The target is the ER-bound oxygenase mpaB/mpaB'/Rubber oxygenase catalytic domain-containing protein from Bacteroidota.

Target sequence: MNPLETFVKSDSVVRKIWSDSDNILFIFGACAGEFAQSKSVDWLFFTGKLPKDPIGRLFSTVVYAQQIIFEEKRKAERTLDNMKNIHKNVENERGYAIPNWAYQDVLYMLIAYTISAYELLNQTLSTDEKNEIFDVFRRVGLKMGIENLPTNFAHWEVHRQENLQLNYANSILTNQLFDAYRTHLGNFRFSILLSVQDMLLPKELKNAIGGYRIPNLIGMTKLYKYTKHICPINQLKFYLLPVQYRKMLRNLHRN

Starting nanobody, numbered sequentially along its chain: QVQLQESGGGLVQAGGSLRLSCAASGFTIRNTPMGWYRQAPGKEREFVAAILRGDTTPYADSVKGRFTISRDNAKNTVYLQMNSLKPEDTAVYYCAAPNSETGEFTLYWGQGTQVTVSS

Structure prediction before any mutation:
Amino acid sequence: MNPLETFVKSDSVVRKIWSDSDNILFIFGACAGEFAQSKSVDWLFFTGKLPKDPIGRLFSTVVYAQQIIFEEKRKAERTLDNMKNIHKNVENERGYAIPNWAYQDVLYMLIAYTISAYELLNQTLSTDEKNEIFDVFRRVGLKMGIENLPTNFAHWEVHRQENLQLNYANSILTNQLFDAYRTHLGNFRFSILLSVQDMLLPKELKNAIGGYRIPNLIGMTKLYKYTKHICPINQLKFYLLPVQYRKMLRNLHRN
Amino acid sequence: QVQLQESGGGLVQAGGSLRLSCAASGFTIRNTPMGWYRQAPGKEREFVAAILRGDTTPYADSVKGRFTISRDNAKNTVYLQMNSLKPEDTAVYYCAAPNSETGEFTLYWGQGTQVTVSS
Repeated sequence: MNPLETFVKSDSVVRKIWSDSDNILFIFGACAGEFAQSKSVDWLFFTGKLPKDPIGRLFSTVVYAQQIIFEEKRKAERTLDNMKNIHKNVENERGYAIPNWAYQDVLYMLIAYTISAYELLNQTLSTDEKNEIFDVFRRVGLKMGIENLPTNFAHWEVHRQENLQLNYANSILTNQLFDAYRTHLGNFRFSILLSVQDMLLPKELKNAIGGYRIPNLIGMTKLYKYTKHICPINQLKFYLLPVQYRKMLRNLHRN
Repeated sequence: QVQLQESGGGLVQAGGSLRLSCAASGFTIRNTPMGWYRQAPGKEREFVAAILRGDTTPYADSVKGRFTISRDNAKNTVYLQMNSLKPEDTAVYYCAAPNSETGEFTLYWGQGTQVTVSS
């Protein structure tokens, strides 16, 4: 009988990064800022596919990615196959396909922010570790049926930069998404979101960030990590999300 | 007040052409995604064409190659050039814009303009 094989090997840097909910919250925050500026938002809106709760949809996407990373290989692959088939069925029923570049950009932001959130909060990643992050998410993308994916990290860096120039622009829907983020999160949590985005978004995407930012958020986060054994401070993390997401936050932390 | 006023509909023989206009007021169409929908009697309203941020222009498969969406930011007007019209294109055509007044992701609609294509 073969031992249980995981989708991502047990000693992978990807599992290390994605086991810490602090990293995941920063990845999510950056993804929310990038998504609001994507041309795919216009497409989703006019085809009726933009959800009423974009925070919840974005958070579910990040949670789903974590589940795949920690899952047994065959189950992870079945989950990815099911997701691919669900997307195909919706597209066939509506007669409109989501463009391949929109799927690429979602995958690419997971790669980019896995790297940059970890390096911001922890330490510099080696070339081998960055290659492994790319390879893991490339395997996800291939199983989801995303086409024309780069074959190595260096090729991905070029294609990521090209997509940043081509697939992003600000519009009234960008503002409406930021307003929805503020409405769902409240002013304080929204200020934290903007601060995360200021630290993580590429320069091409920072122009959309407006409003109050919390000074020295990275210093506060590092102090938190040092003192997290103190019970009241550890509980503050759960208040970074609305009540409906707090169970998900608890499930994200895997120590 | 956001208002969208369509014009340019009418009766046309199959193979003919029409140009629809949508004059927007109460907001600028610059960097605003704009769209055209249509609704045939007894059917649900369906997407026809959009002009998105960065002037990307997706089309429904049924009209691709025959219809062209464009805009004139100076006139705050969106156009739908409809060529090689078919009887199946008979519908009320609606201009659509994002609702910018709420946190909800809904559309403002125009009053619509009737297009009738005779065989």

All structures and binding effects described here are computed predictions, and none has been measured.

Q: In the binder's CDR2, R53 forms a salt bridge with target D42 and hydrogen bonds to target S171, T174 and the backbone of A36, Q37 and A169. With the starting nanobody as the reference, what does R53W do?

A: Predicted affinity falls, and the mutant cannot be placed reliably on the target. A rigid, uncharged indole probably fits poorly where a flexible arginine reaches among polar groups.

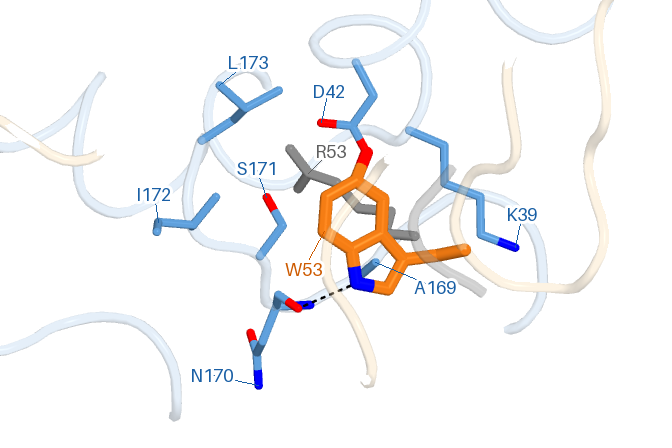
R53W near target K39, D42 and A169, with the old side chain gray, the new one orange and target residues blue. Only one of the repeated predictions is pictured each time, with dashes for its possible hydrogen bonds; only those that persist from model to model count as bonds in the text.

Q: R53Q keeps a flexible, polar side chain but removes the charge that pairs with target D42. How does it compare?

A: Computed binding is about the same, so the reference keeps arginine. Q53 merely rests against target A169, while binder F47 gains contact with target T47 and binder T32 and F105 each give up a contact. The contacts do not readily explain why losing the polar network costs so little.

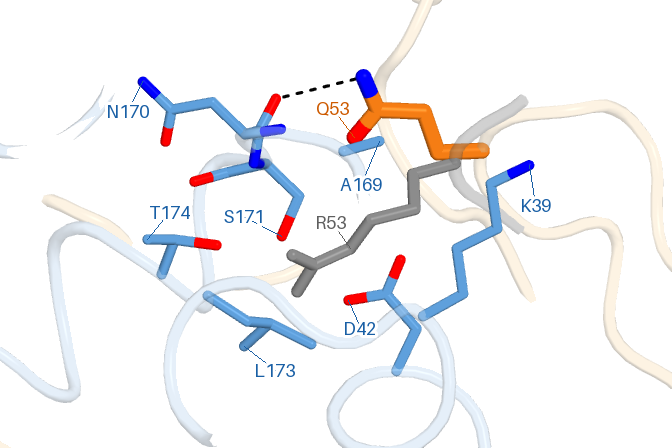
R53Q with target D42, A169, S171 and T174.

Q: What about R53D, which puts a short, acidic side chain in place of that same partner of target D42?

A: This mutant is a poorer predicted binder, with no dependable model of its complex. Repulsion from target D42 is a plausible cause, and aspartate cannot donate hydrogen bonds to backbone carbonyls as arginine can.

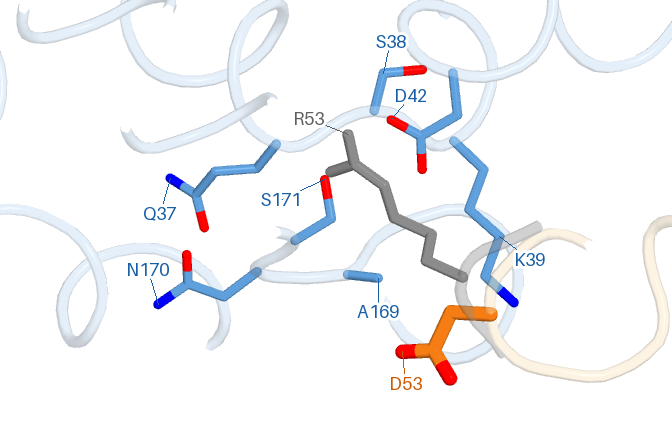
R53D beside target Q37, K39 and D42.

Q: In CDR3, binder L107 lies against F45 and F46 on a target helix. What follows from L107F?

A: Predicted affinity rises, and this mutant becomes the reference. F107 meets the same target residues, while binder F105 loses its contact with target P54. The likely gain is in fit, since an aromatic ring offers the target's phenylalanines a broader surface than leucine does.

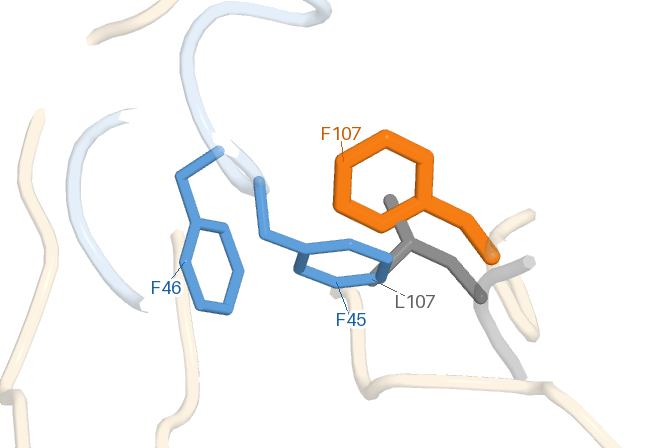
L107F with target F45 and F46.

Q: Binder S100, also in CDR3, hydrogen bonds to target Q176 in this reference. Does the added methyl group of S100T matter?

A: Computed binding holds steady, and the change is not kept. T100 touches target I172 and Q176 but lacks the hydrogen bond, so a little nonpolar contact may be offsetting a lost polar one.

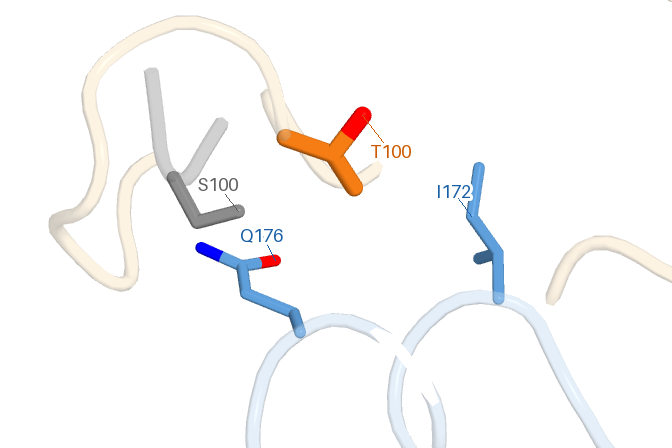
S100T next to target I172 and Q176.

Q: Binder G35, in CDR1, only grazes target F46. What happens when G35F puts a ring there?

A: Computed binding goes down sharply, and no trustworthy binding arrangement emerges. Having no side chain, glycine probably leaves room that target F46 or the surrounding binder residues need.

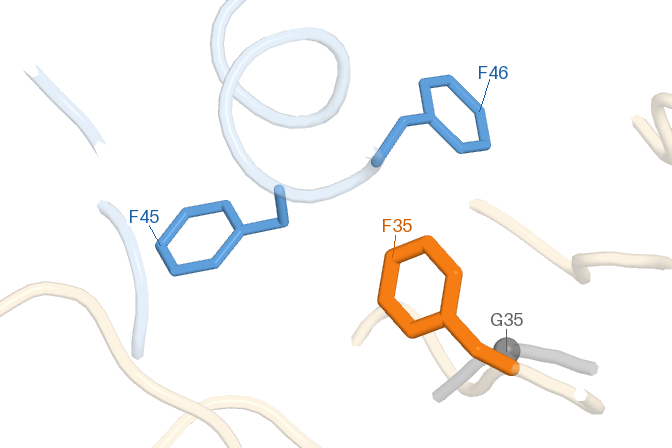
G35F alongside target F45 and F46.

Q: At the base of CDR3, binder A96 also makes only glancing contact with target F46. How does A96R fare?

A: It is a much poorer predicted binder, and its position on the target is uncertain. Arginine would likely crowd this spot and bury a charge beside nonpolar rings.

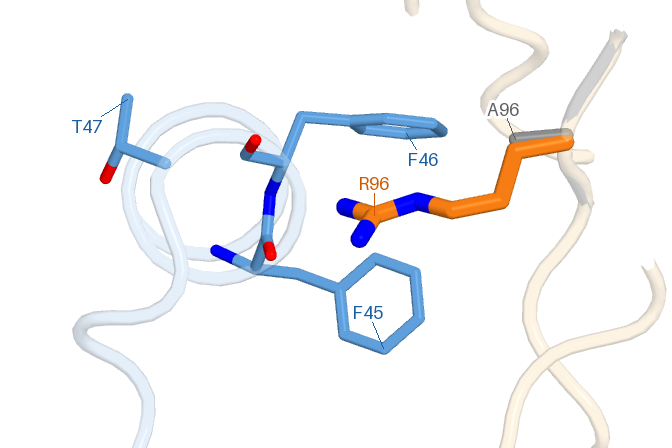
A96R laid onto the reference's pose, with target F45, F46 and T47.

Q: Binder P58, in CDR2, sits against target W43. What is the effect of P58V?

A: Predicted affinity rises greatly, making L107F/P58V the reference. V58 still contacts target W43, but binder T56 now touches and hydrogen bonds to target K39. Binder D61 also reaches target G95, while binder E104 leaves target K52. Removing proline's backbone constraint may let this stretch settle more favorably, with valine preserving the nonpolar contact.

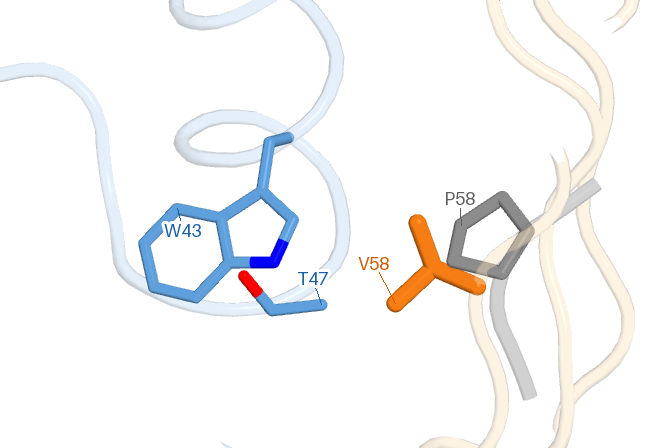
P58V with target W43 and T47.

Q: In this reference, binder R53 retains its hydrogen bonds and its salt bridge to target D42, and also touches target S38. Where does R53N leave things?

A: Computed binding goes far down. N53 hydrogen bonds to the backbone of target N170 and touches target S171, but arginine's network is gone, and binder T56 no longer lies snugly on target K39. Asparagine may be too short for the site. The tolerated glutamine is longer, though it was tested in a different reference, so length may not be the whole explanation.

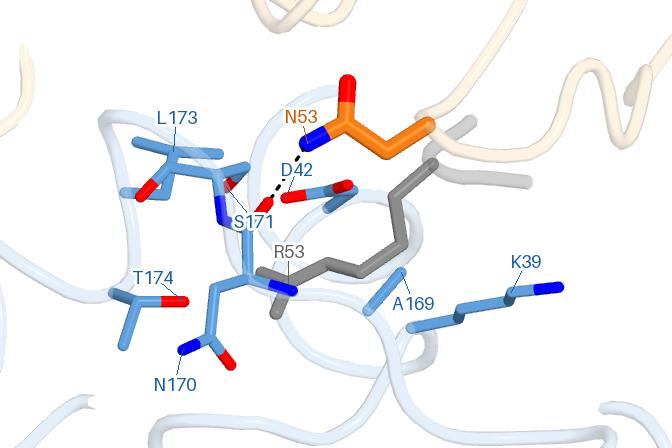
R53N among target D42, A169, N170 and S171.

Q: Binder T56, in CDR2, leans on target K39 and hydrogen bonds to it. T56V keeps the shape but swaps the hydroxyl for a methyl. What should we expect?

A: Predicted affinity falls steeply. V56 makes no lasting contact with the target. Because the side chains are so alike in size, the result points to the hydroxyl and its bond with the lysine.

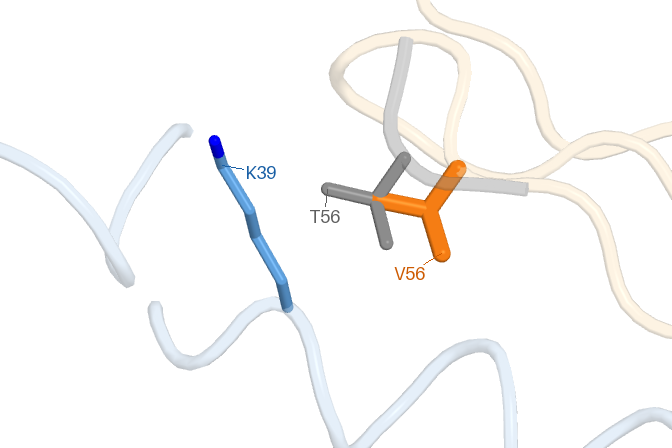
T56V and target K39.

Q: R53Y offers a ring tipped with a hydroxyl where the binder's arginine engages target D42, S171 and T174. Which way does this mutant go?

A: It is a far poorer predicted binder. Y53 lies against target K39 and A169 with none of arginine's hydrogen bonds, and binder T56 loosens against target K39. A new contact between binder P98 and target F46 evidently does not compensate. As with tryptophan, a stiff ring seems ill suited to this polar site.

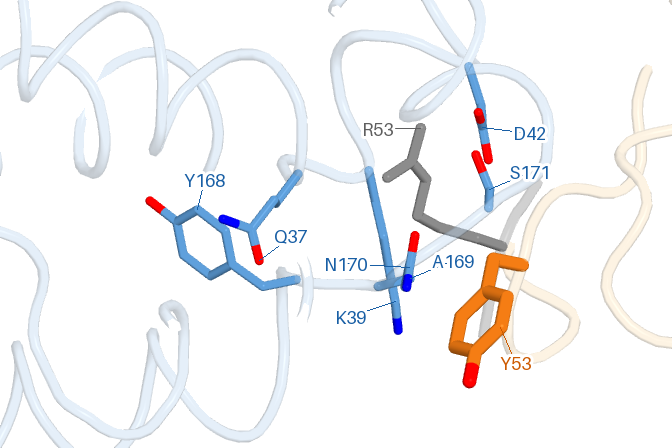
R53Y near target K39, D42 and A169.

Q: Binder P33, in CDR1, nestles among target D42, F46 and L173. What comes of P33R, which brings a positive charge near that aspartate?

A: Computed binding goes down by a wide margin, and the complex cannot be modelled with confidence. The position is probably too tight and too nonpolar for arginine despite the nearby acid, and proline may also help shape the loop.

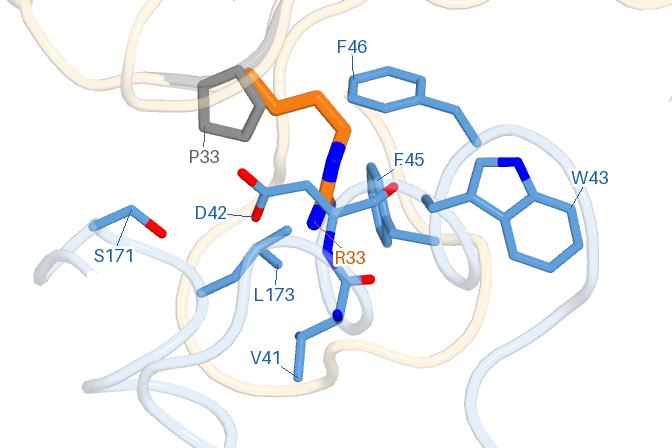
P33R laid onto the reference's pose, with target D42, F46 and L173.

Q: Binder G54, in CDR2, just brushes target K39. What does adding a side chain through G54L do?

A: The mutant is a better predicted binder, so the reference becomes L107F/P58V/G54L. L54 reaches N167, Y168 and A169 in a target loop, while binder R53 sits less closely against target S171 but keeps its hydrogen bond there. This glycine apparently borders open space, where leucine can cover more of the target's surface.

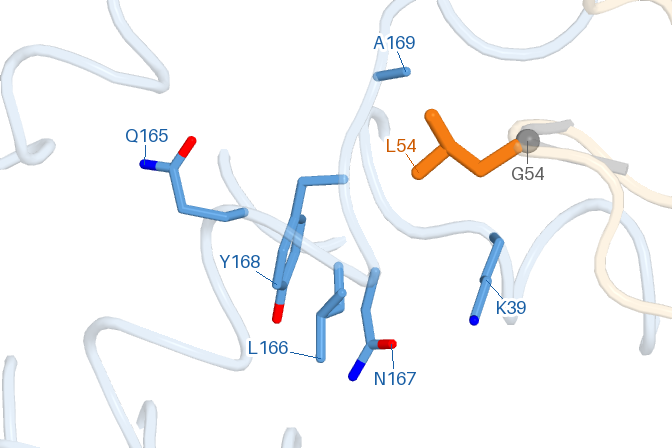
G54L with target K39, N167, Y168 and A169.

Q: Return to binder A96 and its faint contact with target F46. How does A96Y, with an uncharged aromatic side chain, perform?

A: Predicted affinity falls a long way, and no reliable placement results. Since arginine and tyrosine both do badly here, bulk is a likelier common cause than charge.

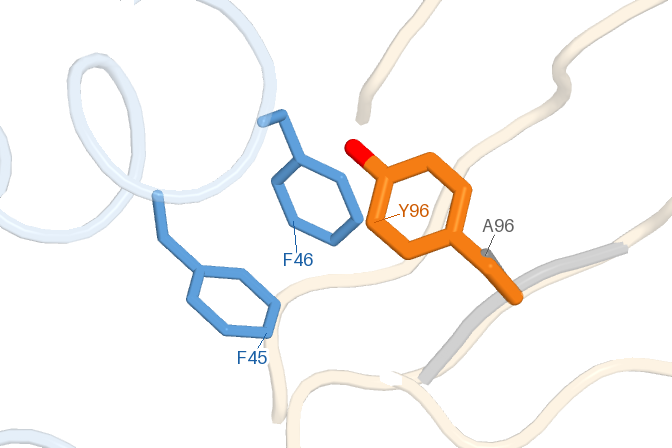
A96Y laid onto the reference's pose, beside target F45 and F46.

Q: Binder R53 now has leucine as a neighbor and still pairs with target D42. What does R53N do in this setting?

A: Once again, computed binding goes down heavily. N53 hydrogen bonds to the backbone of target A169 and N170, and its own backbone bonds to target D42, but the salt bridge is absent. Binder L54 also slips off target N167 and Y168, suggesting that arginine helps hold its neighbor in place.

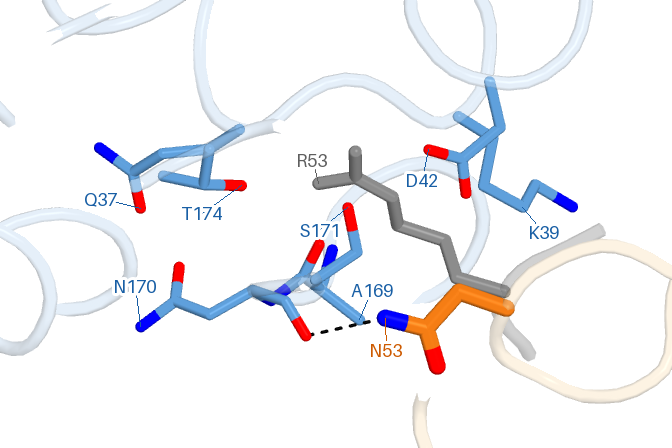
R53N with target D42, A169, N170 and S171.

Q: Binder G103, in CDR3, has no consistent contact with the target. What does the long reach of G103R bring?

A: Predicted affinity is essentially unchanged, and glycine stays. R103 hydrogen bonds to target T183, and the backbone of binder T102 bonds to target Q176. Such bonds at the edge of an interface may be worth little more than the bonds to water they replace.

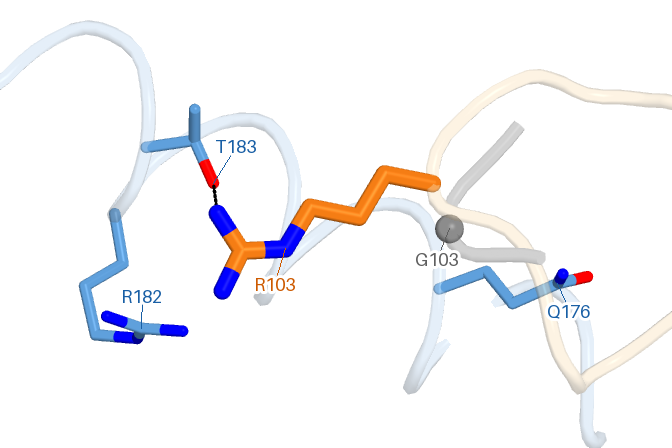
G103R near target Q176, R182 and T183.

Q: In the present reference, binder S100 touches target I172. What if S100I sets one isoleucine against another?

A: Computed binding stays about level, and serine is retained. I100 touches the same residue, binder T32 also gains contact with it, and binder L52 loses contact with target W101. Together with the threonine result, this suggests a tolerant position where extra nonpolar bulk adds little.

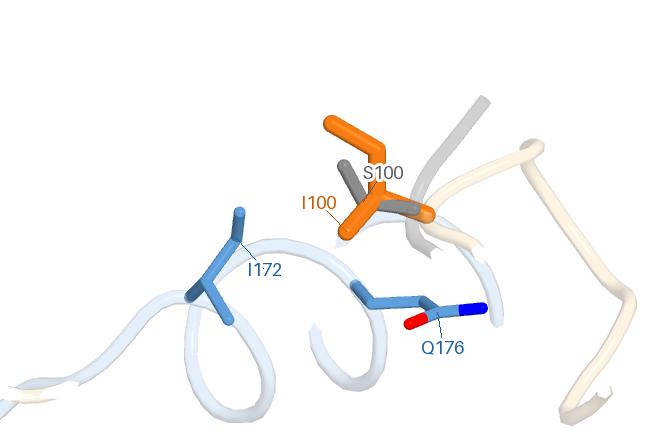
S100I beside target I172 and Q176.

The best design in the series is L107F/P58V/G54L, a far better predicted binder than the starting nanobody, with a confidently modelled interface.

Final sequence: QVQLQESGGGLVQAGGSLRLSCAASGFTIRNTPMGWYRQAPGKEREFVAAILRLDTTVYADSVKGRFTISRDNAKNTVYLQMNSLKPEDTAVYYCAAPNSETGEFTFYWGQGTQVTVSS

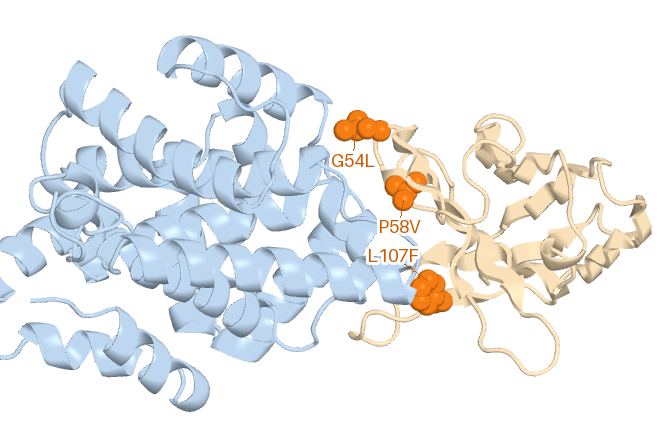
The whole final complex, with the target pale blue, the binder pale orange and the changed side chains L54, V58 and F107 as orange spheres.

The predictions favor a binder that covers the target's aromatic helix residues W43, F45 and F46 with well-fitted nonpolar side chains. Phenylalanine is preferred to leucine at binder position 107, and valine to proline at 58. Binder P33, Y37, F47, A50, L52, P98 and F105 complete this surface in the model, although of these only P33 was varied.

Along CDR2, the predictions favor arginine at binder position 53 to engage target D42 and the nearby backbone, a hydroxyl-bearing threonine at 56 for target K39, and leucine at 54 against the target loop from N167 to A169. Glutamine at 53 matches arginine in the starting nanobody, the only setting in which it was tried.

For predicted affinity, the things to avoid in the binder are aromatic or short polar side chains at 53, loss of the hydroxyl at 56, arginine at 33, and bulk at 35 or 96, where small residues appear to leave room for target F46. The changes tried at 100 and 103 make little difference, even when they add contacts.